Single substitutions in a nanobody modelled against a Toprim domain

The starting design was a 118-residue nanobody (VHH) that could not be placed on its target with any confidence, so none of its residues had dependable contacts. The target was a Toprim domain-containing protein from Candidatus Thermoplasmatota, possibly represented here by just one domain. All structures and effects were computed, and none was confirmed by experiment.

Target sequence: MERQELLEALGKGLREVDAVVVEGARDEEALRSLFPWVNVVRLNTGRDMVSLAEELSSLYARILVLTDFDRKGRILGRRLSHLLRSMGVAVDDALRREFASLGLVHVEELPAVIERITTQ

Starting nanobody: EVQLQASGGGLVQPGGSLRLSCAASGITVGRNVMSWYRQAPGKQREVVATIALYGITYYQDSVEGRFTISRDMAKNTVYLQMNSLKPEDTAVYFCNALNVYSGFAQYWGQGTQVTVSS

Predicted structure:
């Protein structure tokens, strides 16, 4: 399988967004290990979500909300996405779906998931 | 040429069940991310269920617990078992394949109509 080709396709999508919101530090580390140039913002910093969305909307026009794909992460992602859209931010649902299609459940697992699907 | 042939739709009473099938050719269902989408009149097409690589499944909240996506590698076919059907499930259902190895290229089947009414 073509690891480089997959990373290039995901990277192309990531270059189309101004920032990527992940839940925590482990998610940021995983994403940056593959795409070190991506502007990553963490959701789990103790800040209230409305205040974070307001700050993001003042800085960025297009955002990928990349919370985990389990039930909790989907709820968090929908809430943040709703807030961001209400403030005029374009939220990239298509790119989020591309990450989900890899069989990704927890964002921190991304490097391991990519290795698994491309080494067979 | 990739072809996805969806079938199994029909008219059913609320609380009833249907099983949709998507027979694939030109691709292997096990090497593609397979999804069911639906589109109700006047609404945007929305993803209902996905079976990703290695068999991890995702469901839209409104159908979770009622619908089950599955696949049969030997028959190269994907299924959507729809239980406890409600009038709001009325839509045209489409099968979709997504190839993560080819830049996330997508293939769409023709839809099959599901109508839930008394």
């Amino acid at each position: 399988m073509e690891r480089q080709e997959l990373l290039e396709a995901l990277g192309k999508g990531l270059r189309e967004v101004d920032a990527v919101v992940v839940e925590g530090a482990r998610d940021e580390e995983a994403l940056r290990s593959l795409f070190p140039w991506v502007n990553v913002v963490r959701l789990n910093t103790g800040r209230d979500m409305v205040s974070l969305a307001e700050e993001l909307s003042s800085l960025y026009a297009r955002i990928l909300v990349l919370t985990d794909f389990d039930r909790k992460g989907r709820i968090l992602g929908r809430r943040l996405s709703h807030l961001l859209r209400s403030m005029g931010v374009a939220v990239d649902d298509a790119l989020r779906r591309e990450f989900a299609s890899l069989g990704l459940v927890h964002v921190e697992e991304l490097p391991a998931v990519i290795e698994r699907i491309t080494t067979q | 040429e990739v072809q996805l042939q969806a079938s199994g739709g029909g008219l059913v009473q609320p609380g009833g069940s249907l099983r949709l099938s998507c027979a694939a050719s030109g691709i292997t269902v096990g090497r593609n991310v397979m999804s069911w989408y639906r589109q109700a009149p006047g609404k945007q097409r929305e993803v209902v269920a996905t079976i990703a690589l290695y068999g991890i499944t995702y469901y839209q909240d409104s159908v979770e617990g009622r619908f089950t996506i599955s696949r049969d590698m030997a028959k190269n076919t994907v299924y959507l078992q729809m239980n406890s059907l409600k009038p709001e499930d009325t839509a045209v259902y489409f099968c979709n394949a997504l190839n993560v190895y080819s830049g996330f290229a997508q293939y769409w089947g023709q839809g099959t109509q599901v109508t839930v009414s008394s």

Residues were numbered sequentially along each chain, without an antibody numbering scheme. Each variant was built from, and compared with, the best design up to that point, called the template.

(1) I56T exchanged a CDR2 isoleucine, with no established contacts, for the smaller, more polar threonine. With this substitution, predicted affinity for the target fell. The variant also lacked a reliable pose, so no contact could explain the decline.

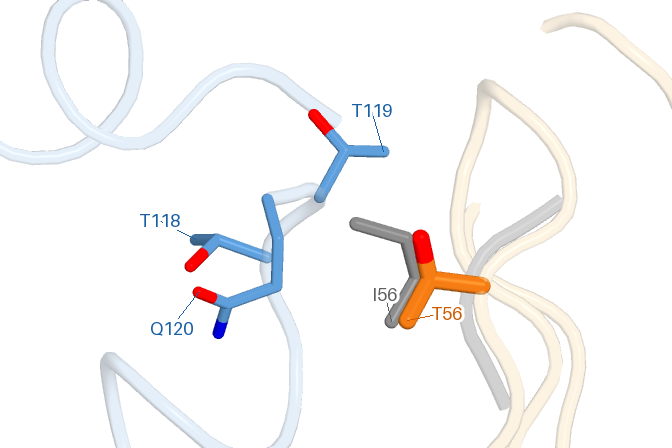
I56T near target T118, T119 and Q120, with the old binder laid onto the new pose, the old side chain gray, the new one orange and target residues blue. Throughout, dashed lines are the polar contacts of just the one model drawn; only those that persist from model to model count as bonds in the text.

(2) A52Q put a longer, polar side chain in place of a CDR2 alanine whose partners were unknown. This variant was predicted to bind about as well as the template and was not kept. Its placement remained uncertain, which left open whether an interface could accommodate glutamine here.

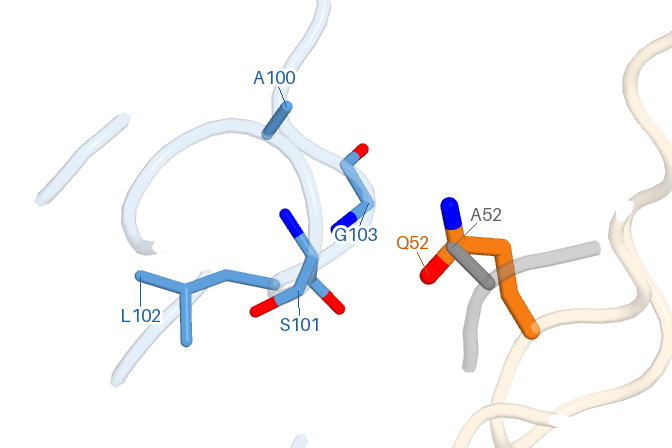
A52Q with target A100, S101, L102 and G103.

(3) F104E replaced an aromatic CDR3 residue, likewise without defined contacts, with an acidic one. The substitution was expected to weaken binding. No dependable pose emerged, and the loss of hydrophobic surface was only a possible cause.

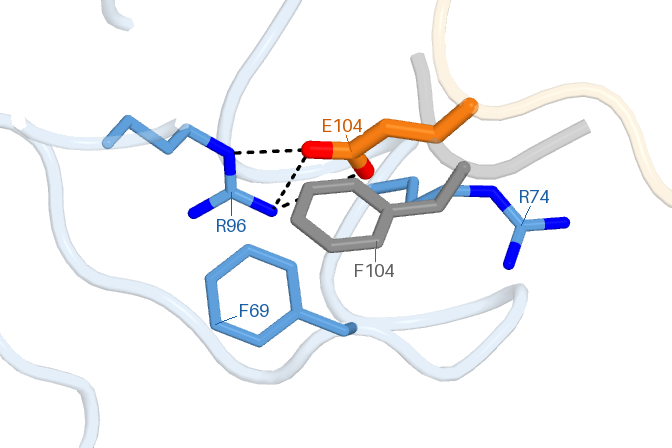
F104E near target F69, R74 and R96, with the old binder laid onto the new pose.

(4) I56L moved the branch point of the unplaced CDR2 isoleucine while preserving its size and hydrophobicity. Of variant and template, the variant was the weaker predicted binder. It too had no settled position, although the declines with both leucine and threonine hinted that isoleucine's shape mattered.

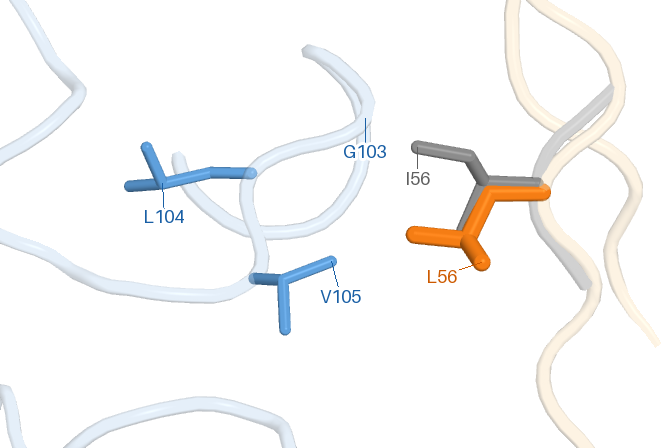
I56L with target G103, L104 and V105.

(5) L53D introduced a negative charge at a CDR2 leucine with no assigned partner. With aspartate there, computed affinity dropped. The pose was still unresolved and offered no explanation, and the starting design remained the template.

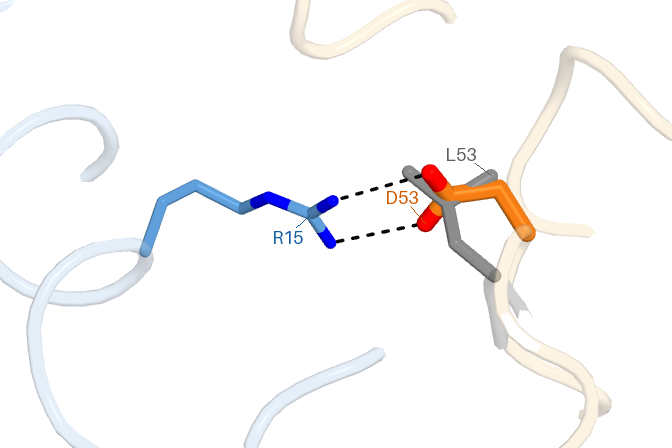
L53D near target R15, with the old binder laid onto the new pose.

(6) Y54L substituted a smaller, aliphatic side chain for a CDR2 tyrosine that had no known contacts. The variant was a stronger predicted binder and became the template. The nanobody now adopted a well-defined pose, with its L54 against V113, R116 and I117 in the target's C-terminal helix. Leucine probably fitted these hydrophobic side chains and the aliphatic stem of the arginine better than a bulky phenol did.

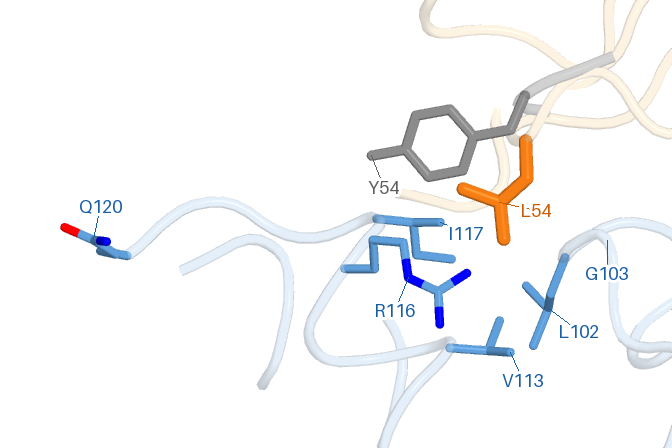
Y54L with target L102, G103, V113, R116, I117 and Q120.

(7) I56T was made again in the Y54L template, where the isoleucine rested against G103 in a target loop. The modelling indicated that it greatly weakened binding. The defined pose disappeared. Glycine leaves the backbone exposed, and isoleucine may have covered it in a way that neither the shorter threonine nor the differently branched leucine could.

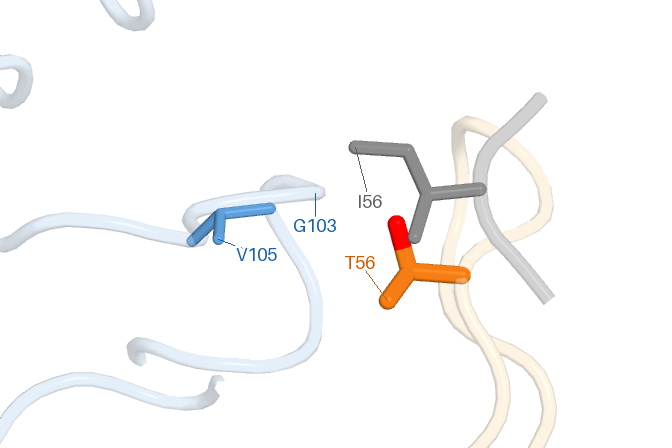
I56T with target G103 and V105.

(8) R31W placed a large, neutral ring system in CDR1, where the arginine had formed a salt bridge with target E2. Set beside the template, this variant was by far the weaker predicted binder. It could no longer be positioned reliably. Removal of the charge pair was a likely cause, though the bulk of tryptophan may also have contributed.

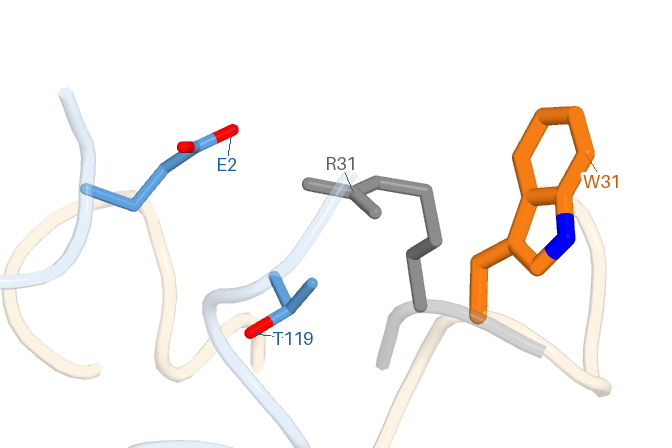
R31W with target E2 and T119.

(9) Y101N shortened a CDR3 tyrosine that lay against target E2, I117 and T118 and hydrogen-bonded to the backbone of I117. With asparagine, predicted affinity fell sharply. The pose was lost, presumably because a small amide, despite its ability to hydrogen-bond, could not span the target's N- and C-terminal helices as the ring had.

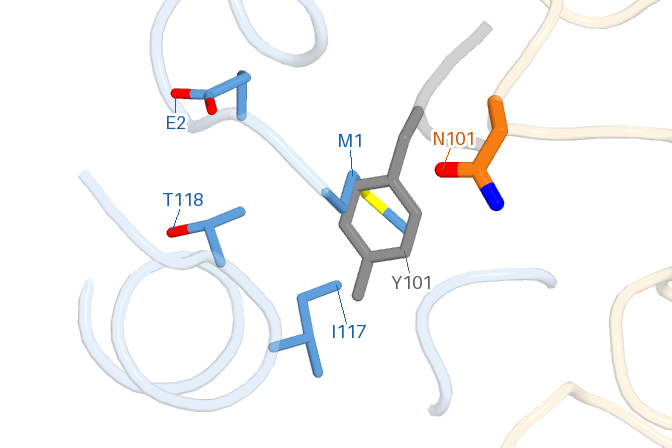
Y101N with target M1, E2, I117 and T118.

(10) A52G removed a CDR2 methyl group that only grazed target A100, S101 and G103. The variant was computed to be a much weaker binder than the template. It had no trustworthy pose, an effect that such marginal contacts did not explain. Glycine may have loosened CDR2, which would fit the neutral result with glutamine in the starting design.

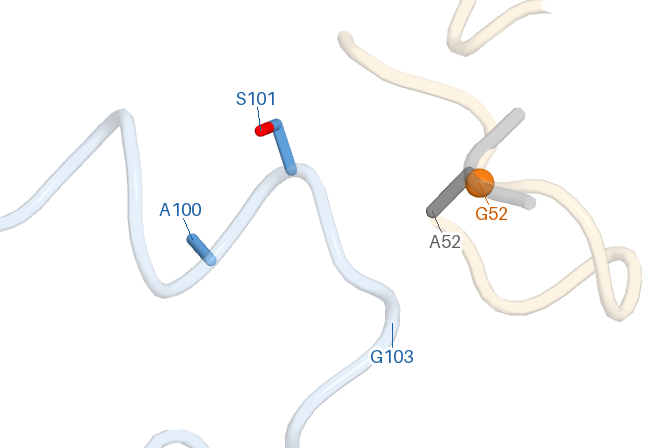
A52G with target A100, S101 and G103.

(11) Y101V put a short hydrophobic side chain in place of the CDR3 tyrosine, which contacted target E2, I117 and T118 and bonded to the I117 backbone. A large loss of binding was expected from this substitution. Again the nanobody's position became uncertain. Together with asparagine, valine suggested that a small residue was inadequate here whatever its polarity.

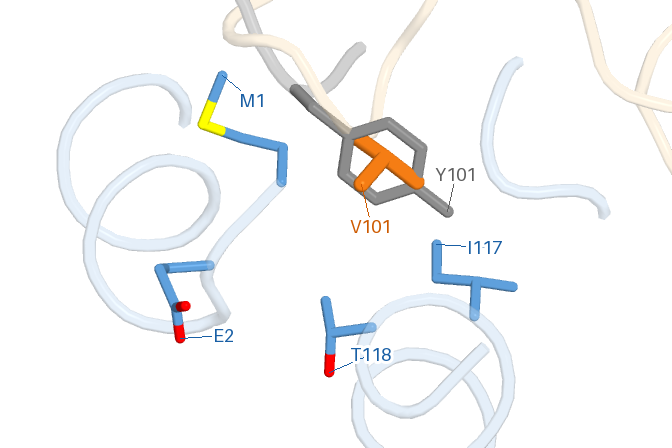
Y101V with target M1, E2, I117 and T118.

(12) V33I added one carbon to a CDR1 valine that sat against target S101. Compared with its template, the variant was much the weaker predicted binder. No clear pose survived, suggesting that there was little spare room beside the target serine.

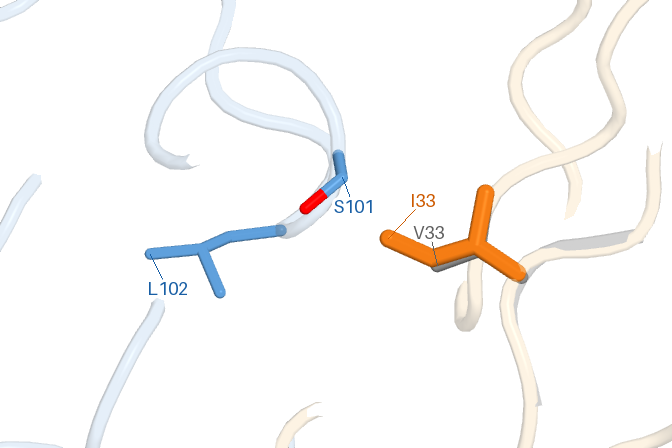
V33I near target S101 and L102, with the variant laid onto the earlier design's pose.

(13) F104Y added a hydroxyl to the CDR3 phenylalanine, which nestled among target L6, A9, L10 and E98. With this addition, modelled affinity dropped steeply. The complex lost its defined arrangement. The hydroxyl probably crowded a largely hydrophobic site or was buried without a partner, and the earlier decline with glutamate was consistent with a preference for nonpolar groups.

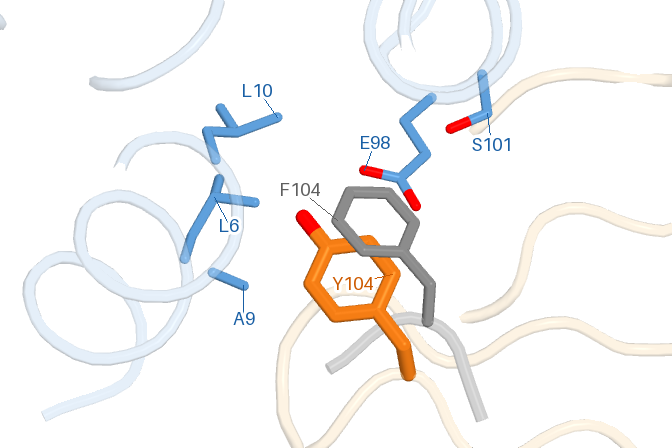
F104Y near target L6, A9, L10, E98 and S101, with the variant laid onto the earlier design's pose.

(14) Y101F removed the hydroxyl from the CDR3 tyrosine that touched target E2, I117 and T118 and hydrogen-bonded to the I117 backbone. This variant was a stronger predicted binder, and Y54L+Y101F became the template. The phenylalanine gave up the hydrogen bond but kept the other contacts and also reached target L6, while binder R31 took up a bond to the I117 backbone. Elsewhere, binder I56 left target G103, and binder Y58 lost its bonds to the backbone of target A100 and L104. Given the results with asparagine and valine, the ring appeared to be the useful part of this residue.

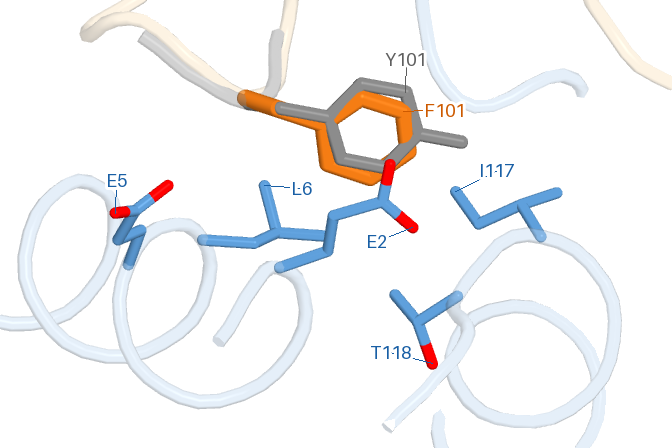
Y101F with target E2, E5, L6, I117 and T118.

(15) L54V shortened the CDR2 leucine, which in this template leaned on target R116 and I117. The substitution was expected to weaken binding. Valine retained the contact with R116 but no longer reached I117. Leucine thus seemed to offer a suitable size between valine and the original tyrosine.

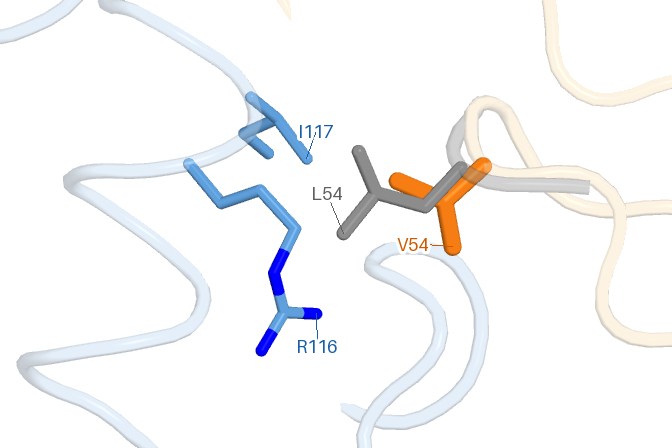
L54V with target R116 and I117.

(16) V33T exchanged a methyl for a hydroxyl on the CDR1 valine that abutted target S101. The variant was by far the stronger predicted binder, making V33T+Y54L+Y101F the template. Threonine stayed against S101 and hydrogen-bonded to its backbone. Binder Y58 regained its bonds to the backbone of target A100 and L104, and framework D61 formed a salt bridge with target R74, although binder R31 lost its bond to target I117. A polar group that added no bulk probably suited this tight spot beside exposed backbone.

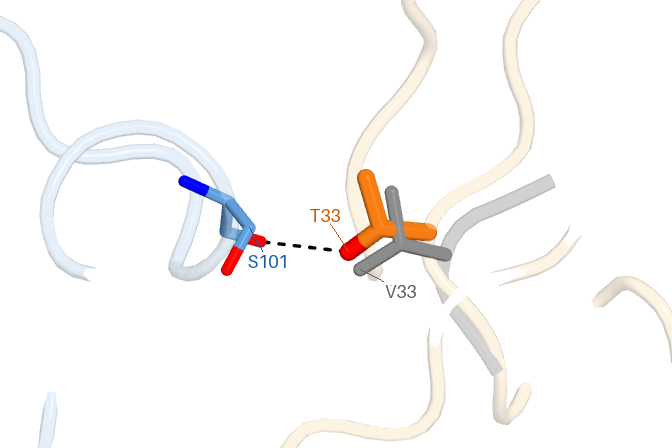
V33T with target S101.

(17) T33S removed the methyl from the CDR1 threonine, which touched target S101 and bonded to its backbone. With serine, predicted affinity rose, and the substitution was carried forward. Serine kept the contact but not the hydrogen bond, so that bond was apparently dispensable. Binder A52 now pressed against target S101, and binder L53 made a backbone-to-backbone hydrogen bond with S101 and met target L102, while binder Y58 lost contact with target G103. The smaller side chain may have let CDR2 settle closer.

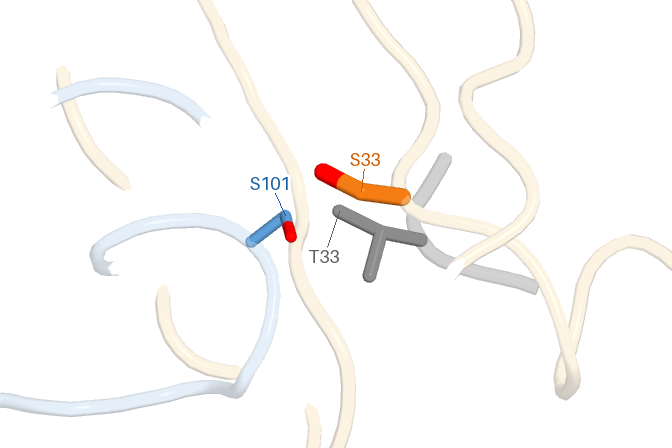
T33S with target S101.

(18) S33Y placed a large aromatic residue at the CDR1 serine adjoining target S101. The variant was predicted to bind far more weakly than the template. Its pose could not be established. As with isoleucine, the likely cause was crowding, which a hydroxyl did not offset.

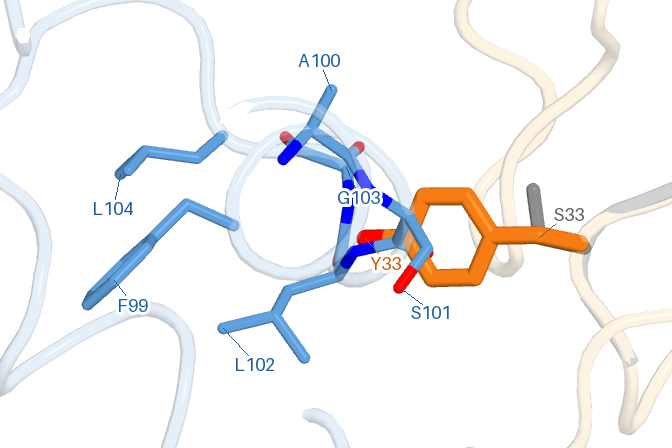
S33Y near target F99, A100, S101, L102, G103 and L104, with the variant laid onto the earlier design's pose.

The best design overall was V33S+Y54L+Y101F, from variant 17. It had a confidently modelled interface and was predicted to bind far more strongly than the starting nanobody.

Final nanobody: EVQLQASGGGLVQPGGSLRLSCAASGITVGRNSMSWYRQAPGKQREVVATIALLGITYYQDSVEGRFTISRDMAKNTVYLQMNSLKPEDTAVYFCNALNVFSGFAQYWGQGTQVTVSS

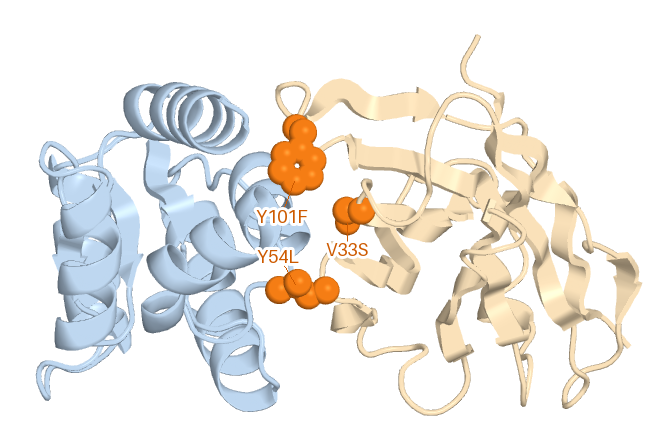
The whole final complex, with the target pale blue, the binder pale orange and side chains that differ from the start as orange spheres.

The predictions favored a binder that covered the hydrophobic surface of the target's terminal helices and closely approached the stretch around target S101. CDR3 was best served by unsubstituted aromatic rings, with binder F104 against target L6, A9, L10, E98 and L102, and binder F101 against target E2 and I117. CDR2 supplied aliphatic residues: L53 met target L102 and I117 and bonded to the S101 backbone, L54 met R116 and I117, and I56 met G103 and V105. Beside target S101, binder position 33 called for a small polar residue, preferably serine, and position 52 for alanine over glycine. Binder R31 paired with target E2.

Other contacts in the final model were never tested by substitution. Binder V100 touched target L6, S101 and L102, and binder Y58 lay against target F69 and A100 while bonding to the backbone of A100 and L104. In the framework, D61 paired with target R78, and E64 with target R71 and R74.

The predictions argued against added bulk at binder position 33, small side chains at 101, polar groups at 104, aspartate at 53 and tryptophan at 31. They also disfavored valine or tyrosine at 54 and threonine or leucine at 56. On this target, a close fit of side-chain shape appeared to matter more than preserving any particular hydrogen bond.